# Antibody substitutions against a charged helix of an RNA-binding protein

A glutamate with antibody tryptophans lying against it marked the centre of this site, on a highly charged helix of an RNA-binding protein from Thermoprotei. Structures and outcomes alike were computed, so every verdict came from a prediction rather than an assay.

Target sequence: MSTALSNSAVSLVVVRVGKRGITNALIRELDNILKARGVVKVKLLRSFRESHDVDREVRARLAEELAERLRAEVIDVRGYTIVLKRGRGITG

Starting antibody Fv: VH: QVQLVQSGAEVKKPGASVKVSCKASGYTFTSRWINWVRQATGQGLEWMGWINPRSGTTGYAQKFQGRVTMTRNTSISTAYMELSSLRSEDTAVYYCARFILEPTSAYYDYWGQGTTVTVSS VL: QSVLTQPPSVSAAPGQKVTISCSGSSSDVLGPSVSWYQQLPGTAPKLLIYDNSKRPSGIPDRFSGSKSGTSATLGITGLQTGDEADYYCGTLGHPFTSSFVFGGGTKLTVL

Folding the sequences together gives this model.
Amino acid sequence: MSTALSNSAVSLVVVRVGKRGITNALIRELDNILKARGVVKVKLLRSFRESHDVDREVRARLAEELAERLRAEVIDVRGYTIVLKRGRGITG
Amino acid sequence: QVQLVQSGAEVKKPGASVKVSCKASGYTFTSRWINWVRQATGQGLEWMGWINPRSGTTGYAQKFQGRVTMTRNTSISTAYMELSSLRSEDTAVYYCARFILEPTSAYYDYWGQGTTVTVSS
Amino acid sequence: QSVLTQPPSVSAAPGQKVTISCSGSSSDVLGPSVSWYQQLPGTAPKLLIYDNSKRPSGIPDRFSGSKSGTSATLGITGLQTGDEADYYCGTLGHPFTSSFVFGGGTKLTVL
């Protein structure tokens, strides 16, 4: 699943989620990056993970919530990073 | 034309479970989330949770965590909500609704007709 | 108890205008997208206004919405007896939990 992204020549913009969590401003930032680049990596920092008790299920749910709100697909979830891609079919 | 058609009224005893269905038509079922909302007689609207029909992933209101299960069958474009350990205060009309969630947008554009669940001893 | 406060009831005569408020404790609580729902007696809610002020197809322009600061407002002009209903505002309850919050509802009586 994530092998195709690993072979990409495009460097990923990384957005870090810290103590403030996932705010409307962060969603706007992610949306802008997806409009410009088509793909973004979201890194959940320790300060976020500890305050929200992020486990495997919470991480999976968070990835789906981000993808839905951002009109994107989850293409990789590893450790505490989530990669979102806005596909060609969605831009149609 | 988008429609959400729900199953018929149910009468249950305390301690039982109820499973309400919501059949979607007029759009690609997996393209949008379904939410469940209930309304007791003479009361307001109370959000219960959502299901992503593509993945089957769910999120529930804290109040219902442990008693509610939301599922779907994509082959027949149908969402389900099951509420267990029923009490008299669960007597309500239960609605499914299509949830639009976007970067600056969150609302329900289409609602099912509602399913009355009566819990009485 | 709802975090969105609506008056429990409002009334006005046919042909007049009424407004229904929906207040949060802060602009963050109210969020960027307030929606309004009409619930006629014995029926399911129906979307009237989305994204603060937009009308879906089929909703006449005598229904309007606005948002300023910590308050959103539904306006209804040219009141008709068929407008007697309960009206609910709603918004995303937390910026990202995808939970949804409704106001307590407002009963409109057309006298």

Numbering runs sequentially along each chain, not by an antibody scheme. At the start, heavy-chain Trp33 and Trp50 shared that central residue, target Glu65, while heavy-chain Asn52, Ser55 and Thr57 hydrogen-bonded to target Glu64. CDR-H3 lay around target Arg69, and light-chain Phe96 covered target Ile22 and Leu62. Each round altered the parent sequence, meaning the best design up to that point.

## Round 1: Light-chain Pro32→His

The light-chain Pro32→His variant had predicted binding on par with that of the parent sequence. This CDR-L1 proline had rested against target Asn24, and histidine hydrogen-bonded to it instead, as did the backbone of light-chain Gly31. Exchanging packing for polar contact appeared to be an even trade, and proline stayed.

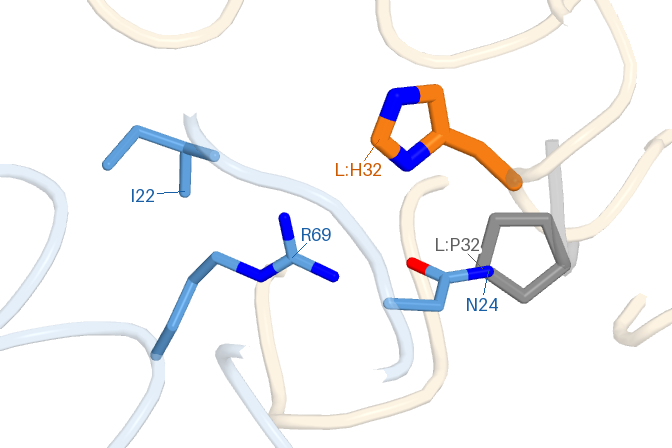
Light-chain Pro32→His near target Ile22, Asn24 and Arg69, with the old binder overlaid on the new pose, the old side chain gray, the new one orange and target residues blue. Throughout, dashed lines are the polar contacts of just the one model drawn; some don't hold up in repeat predictions, and the text doesn't count them.

## Round 2: Light-chain Val29→Ile

The binder bearing light-chain Val29→Ile performed like the parent sequence in the prediction. Neither side chain made steady contact with the target from this CDR-L1 position. A salt bridge appeared between heavy-chain Glu102 and target Arg71 without evident benefit, and valine was retained.

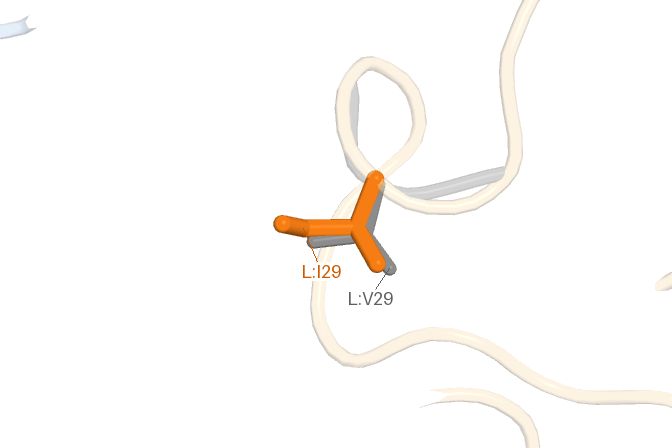
Light-chain Val29→Ile, with the old binder overlaid on the new pose and no target residue near enough to draw.

## Round 3: Heavy-chain Trp50→Glu

In the modelled complex, heavy-chain Trp50→Glu was a strongly affinity-reducing substitution. The CDR-H2 tryptophan had lain across target Arg61 and Glu65, whereas the variant could not be placed reliably. Losing a broad ring and bringing negative charge near target Glu65 were plausible causes. Tryptophan stayed.

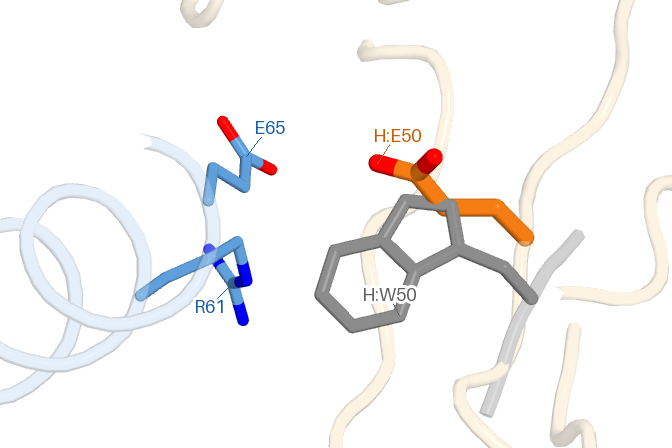
Heavy-chain Trp50→Glu with target Arg61 and Glu65.

## Round 4: Heavy-chain Thr58→Leu

Consider heavy-chain Thr58→Leu, which tended to worsen predicted binding. Threonine had only grazed target Arg61, and the variant's pose was uncertain, so contacts explained little. The small, β-branched threonine may have helped to shape CDR-H2, and it was kept.

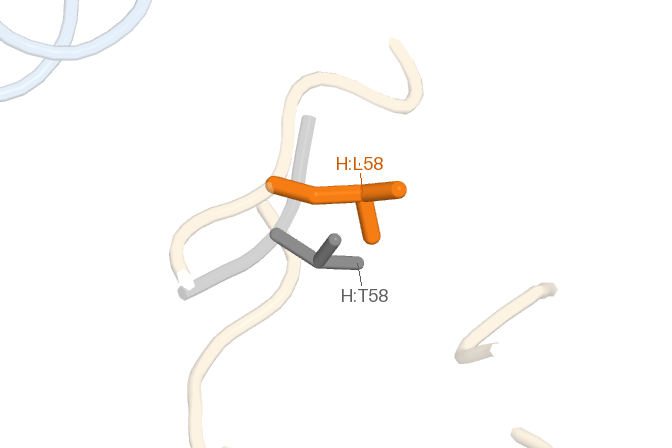
Heavy-chain Thr58→Leu, with no target residue close enough to show.

## Round 5: Light-chain Ser98→Leu

Following light-chain Ser98→Leu, the target was predicted to be bound far worse than by the parent sequence. This CDR-L3 serine had just brushed target Glu65, and no dependable pose emerged with leucine. A bulky nonpolar group probably fitted poorly beside the carboxylate. Serine remained.

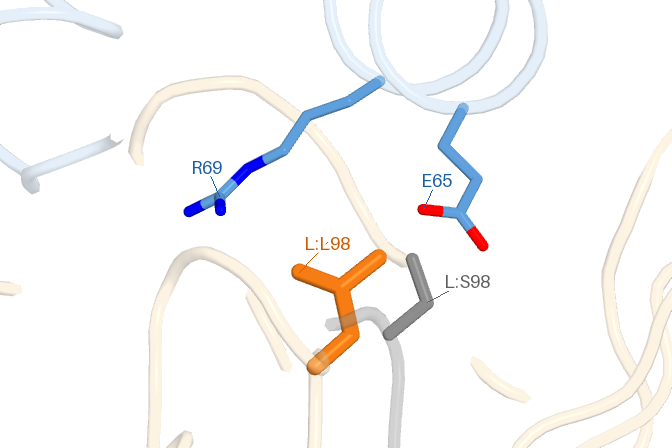
Light-chain Ser98→Leu with target Glu65 and Arg69.

## Round 6: Light-chain Gly31→Ser

For the light-chain Gly31→Ser variant, computed binding was far stronger than that of the parent sequence. Glycine had made no lasting contact, whereas serine hydrogen-bonded to target Asn24, and neighbouring light-chain Pro32 stopped packing there. The hydroxyl suited an amide partner, and replacing glycine may also have steadied CDR-L1. Serine was carried forward.

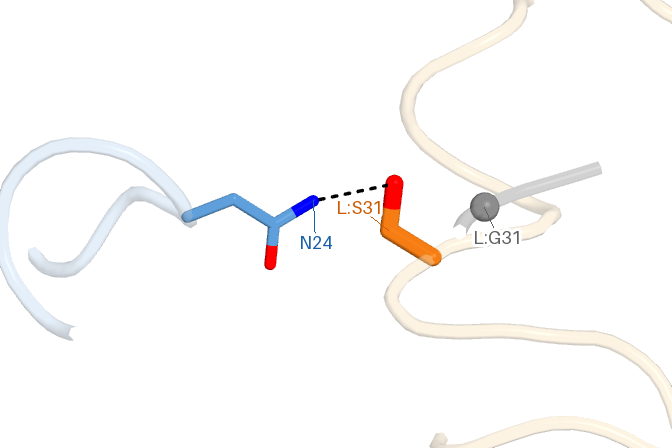
Light-chain Gly31→Ser with target Asn24.

## Round 7: Heavy-chain Arg54→Lys

The binder bearing heavy-chain Arg54→Lys outperformed the parent sequence in predicted binding. Arginine had lacked a steady partner, while lysine formed a salt bridge from CDR-H2 to target Glu73, despite the nearby positive charge of target Arg88. Heavy-chain Glu102 also settled against target Arg71, and heavy-chain Arg32 came close to that same arginine. The new ion pair may have outweighed the like-charge approaches. Lysine joined the parent sequence.

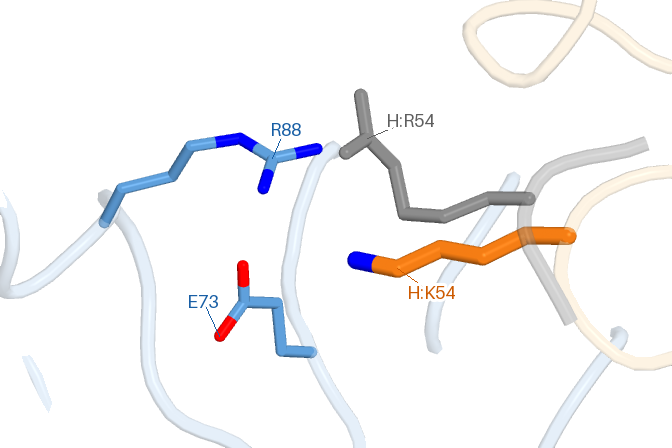
Heavy-chain Arg54→Lys with target Glu73 and Arg88.

## Round 8: Heavy-chain Trp33→His

Heavy-chain Trp33→His sharply reduced the modelled affinity of the complex. The CDR-H1 tryptophan had spanned target Glu64, Glu65 and Glu68, hydrogen-bonding to the last. Histidine kept only the packing against target Glu68, suggesting that its smaller, more polar ring covered the glutamates' aliphatic stems poorly. It was not adopted.

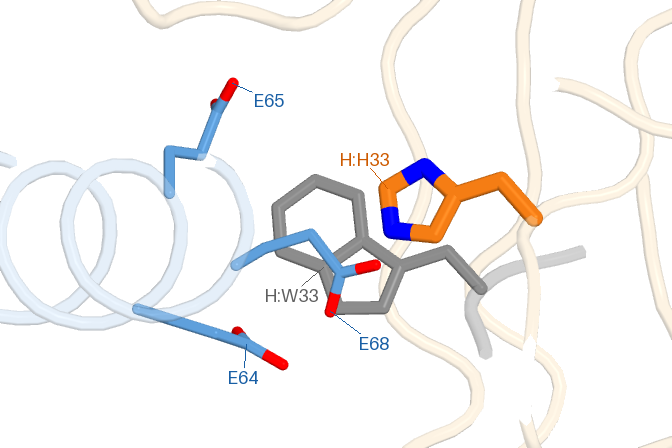
Heavy-chain Trp33→His with target Glu64, Glu65 and Glu68.

## Round 9: Heavy-chain Arg32→Tyr

Take heavy-chain Arg32→Tyr, which worsened predicted binding greatly. It removed a like-charge approach to target Arg71, but tyrosine found no steady partner. Although heavy-chain Pro103 gained packing against target Arg71, hydrogen bonds were lost from heavy-chain Trp33 to target Glu68 and from light-chain Ser31 to target Asn24. The CDR-H1 arginine may have supported the pose indirectly, and it stayed.

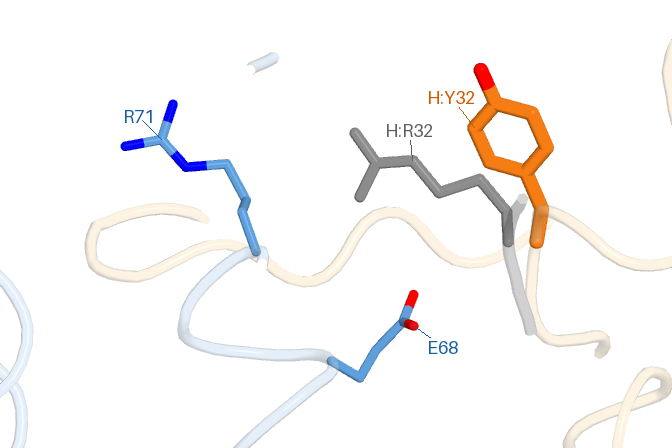
Heavy-chain Arg32→Tyr with target Glu68 and Arg71.

## Round 10: Heavy-chain Asn52→Tyr

After heavy-chain Asn52→Tyr, the target was expected to be held far more weakly than by the parent sequence. Asparagine had hydrogen-bonded to target Glu64, and the variant had no trustworthy pose. A large ring may have crowded this part of CDR-H2. The substitution was dropped.

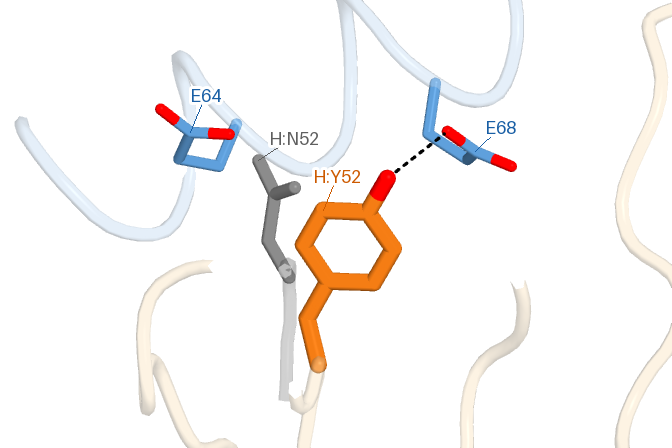
Heavy-chain Asn52→Tyr with target Glu64 and Glu68.

## Round 11: Heavy-chain Thr58→Tyr

The heavy-chain Thr58→Tyr variant had far weaker predicted binding than the parent sequence. Like threonine, tyrosine scarcely reached target Arg61, but heavy-chain Trp33 lost its packing against target Glu64, as did heavy-chain Trp50 against target Arg61. Together with the leucine result, this suggested that larger residues here disturbed nearby side chains. Threonine stayed.

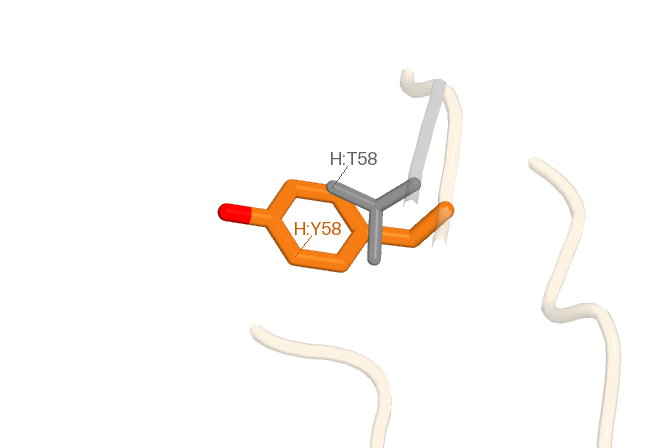
Heavy-chain Thr58→Tyr, with no target residue within drawing range.

## Round 12: Heavy-chain Asn52→Ser

The binder bearing heavy-chain Asn52→Ser was predicted to outperform the parent sequence. Serine gave up the hydrogen bond to target Glu64 and only skimmed that residue. Heavy-chain Thr57 gained packing against target Arg61, and light-chain Pro95 against target Ile22. Meanwhile, heavy-chain Trp33 lost its packing against target Glu64 and its hydrogen bond to target Glu68, and light-chain Ser31 lost its bond to target Asn24.

These mixed changes did not clearly explain the gain. A smaller residue may have let the antibody seat better, which would also fit the tyrosine result. Serine was carried forward.

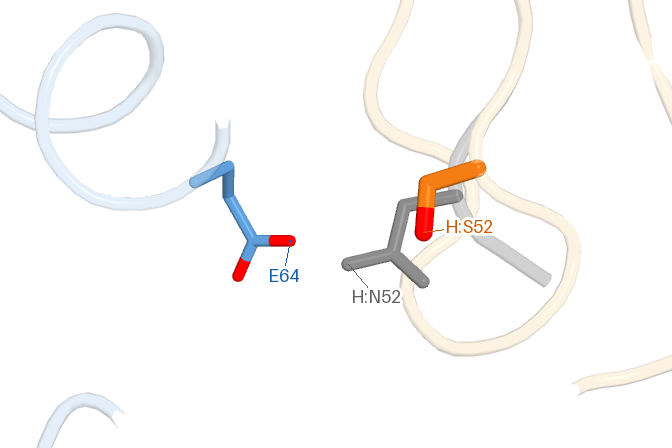
Heavy-chain Asn52→Ser with target Glu64.

## Round 13: Heavy-chain Pro103→Glu

In the computed complex, heavy-chain Pro103→Glu was strongly affinity-reducing. The CDR-H3 proline had nestled against target Asp31, Arg69 and Leu70. Glutamate kept backbone hydrogen bonding to target Arg69 but packed against target Ile27 and Asp31, putting acid beside acid. Heavy-chain Trp50 also came off target Glu65. Repulsion and the loss of proline's rigid shape probably outweighed new contacts made by heavy-chain Trp33 and light-chain Ser98. Proline remained.

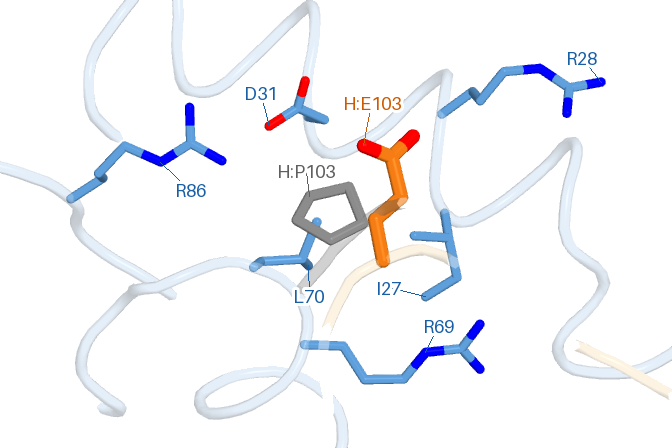
Heavy-chain Pro103→Glu with target residues including Ile27, Asp31, Arg69 and Leu70.

## Round 14: Heavy-chain Trp33→Phe

Consider heavy-chain Trp33→Phe, which tended to leave predicted binding alone. Phenylalanine no longer covered target Glu65 but still lay against target Glu68, adding a backbone hydrogen bond there. Light-chain Ser31 and Ser98 gained hydrogen bonds to target Asn24 and Glu65 respectively, while light-chain Pro95 left target Ile22. Compared with histidine, a hydrophobic ring seemed an adequate replacement, though the parent sequence kept tryptophan.

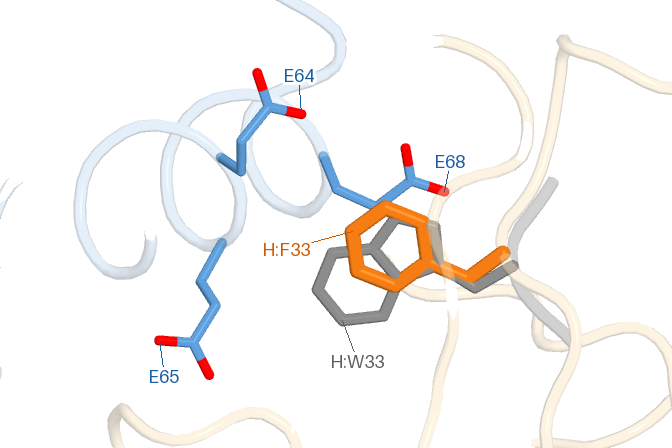
Heavy-chain Trp33→Phe with target Glu64, Glu65 and Glu68.

## Round 15: Light-chain Pro95→Ser

Following light-chain Pro95→Ser, the target was predicted to be bound about as well as by the parent sequence. The CDR-L3 contact with target Ile22 at this position disappeared, while heavy-chain Trp33 regained packing against target Glu64. The lost contact was apparently minor or compensated, and proline was retained.

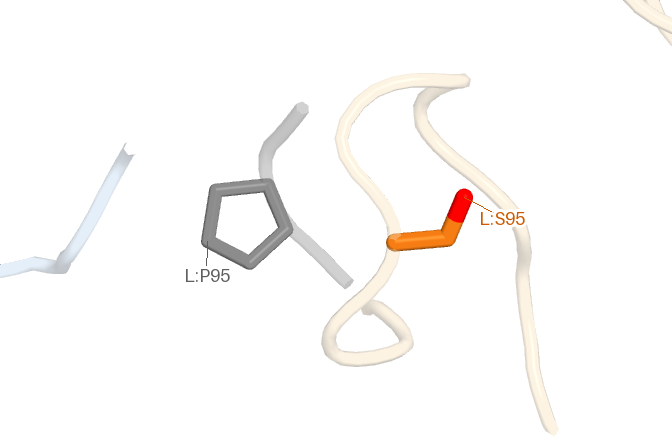
Light-chain Pro95→Ser, with the old binder overlaid on the new pose and no target residue near enough to show.

## Round 16: Heavy-chain Thr57→Tyr

For the heavy-chain Thr57→Tyr variant, modelled binding was on par with that of the parent sequence. Packing shifted from target Arg61 and Glu64 to target Ala60 and Glu64, and heavy-chain Trp33 and Ser52 also engaged that glutamate. This CDR-H2 position seemed to have room for a ring without profiting from it. Threonine stayed.

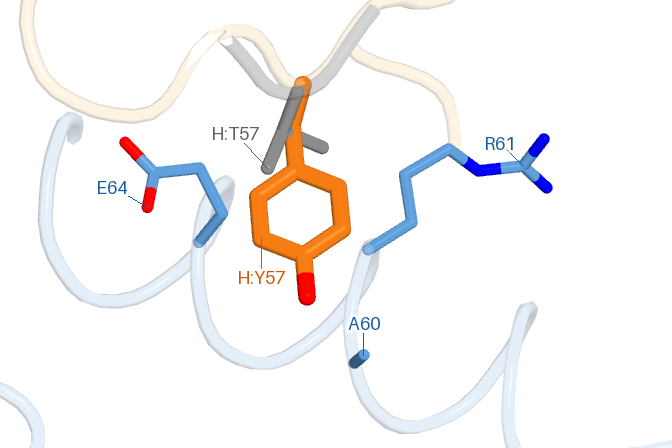
Heavy-chain Thr57→Tyr with target Ala60, Arg61 and Glu64.

## Round 17: Heavy-chain Lys54→Arg

The binder bearing heavy-chain Lys54→Arg, a reversal of round 7, was predicted to perform like the parent sequence. Lysine by now had no steady target contact. Arginine formed a salt bridge to target Glu64, which heavy-chain Trp33 and Ser52 also engaged. Lysine was kept, but its earlier advantage apparently depended on the surrounding sequence.

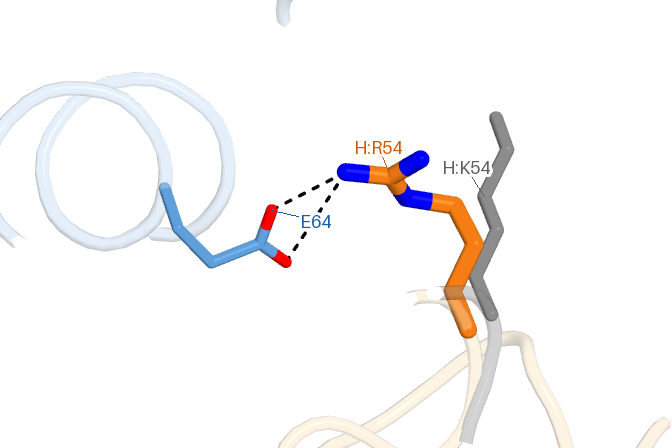
Heavy-chain Lys54→Arg with target Glu64.

## Round 18: Light-chain Ser98→Leu

Repeated in the newer parent sequence, light-chain Ser98→Leu greatly reduced predicted affinity. Both side chains lay against target Glu65. With leucine, however, heavy-chain Thr57 lost its packing against target Glu64 and heavy-chain Glu102 lost its backbone hydrogen bond to target Arg69, although heavy-chain Ser52 gained a bond to target Glu64. The extra bulk may have shifted the heavy chain along the helix. Serine stayed.

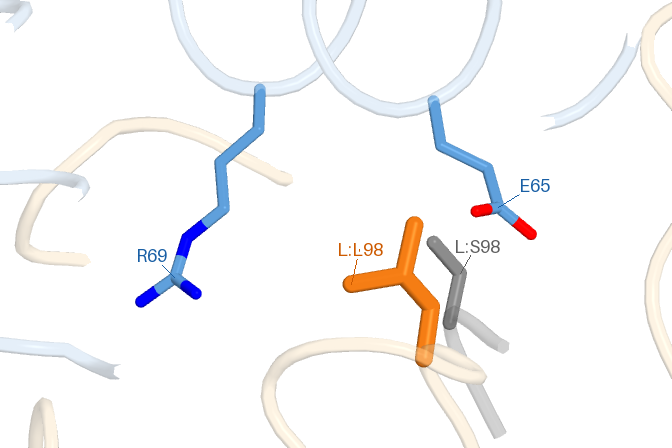
Light-chain Ser98→Leu with target Glu65 and Arg69.

## The resulting design and what the target wants

The best design combined light-chain Gly31→Ser + heavy-chain Arg54→Lys + heavy-chain Asn52→Ser. Its interface was modelled with confidence, and its predicted binding was far better than that of the starting antibody.

Final sequence: VH: QVQLVQSGAEVKKPGASVKVSCKASGYTFTSRWINWVRQATGQGLEWMGWISPKSGTTGYAQKFQGRVTMTRNTSISTAYMELSSLRSEDTAVYYCARFILEPTSAYYDYWGQGTTVTVSS VL: QSVLTQPPSVSAAPGQKVTISCSGSSSDVLSPSVSWYQQLPGTAPKLLIYDNSKRPSGIPDRFSGSKSGTSATLGITGLQTGDEADYYCGTLGHPFTSSFVFGGGTKLTVL

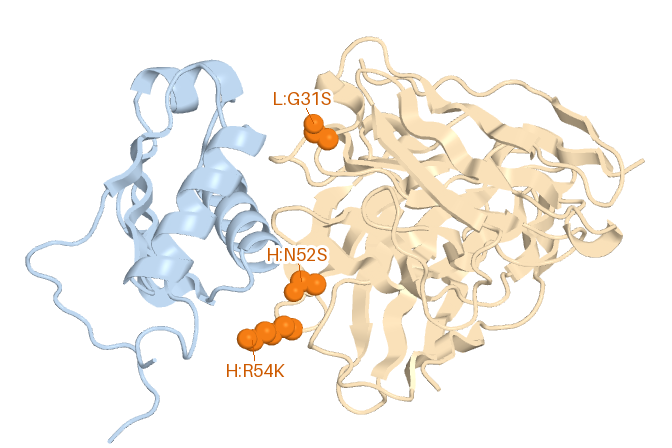
The whole final complex, with the target pale blue, the binder pale orange and side chains that differ from the start as orange spheres.

The predictions favored hydrophobic aromatic rings over the charged helix: tryptophan at heavy-chain 50 against target Arg61 and Glu65, and tryptophan or phenylalanine at heavy-chain 33 against target Glu68. They also favored proline at heavy-chain 103, beside target Asp31, Arg69 and Leu70. Heavy-chain Ser55, Leu101 and Glu102 and light-chain Phe96 and Thr97 made further contacts but were never varied.

Small polar residues were preferred around this core: serine at heavy-chain 52 and light-chain 31 and 98, and threonine at heavy-chain 58. Heavy-chain Arg32 was favored over tyrosine despite lying near target Arg71. Several of these lacked a firm final contact, so contacts alone were a poor guide to importance. Heavy-chain 57 and light-chain 95 tolerated the alternatives tried, and heavy-chain 54 ultimately accepted either lysine or arginine.

The predictions argued against glutamate at heavy-chain 50 or 103, histidine at heavy-chain 33, and bulky side chains at heavy-chain 52 or 58 or light-chain 98.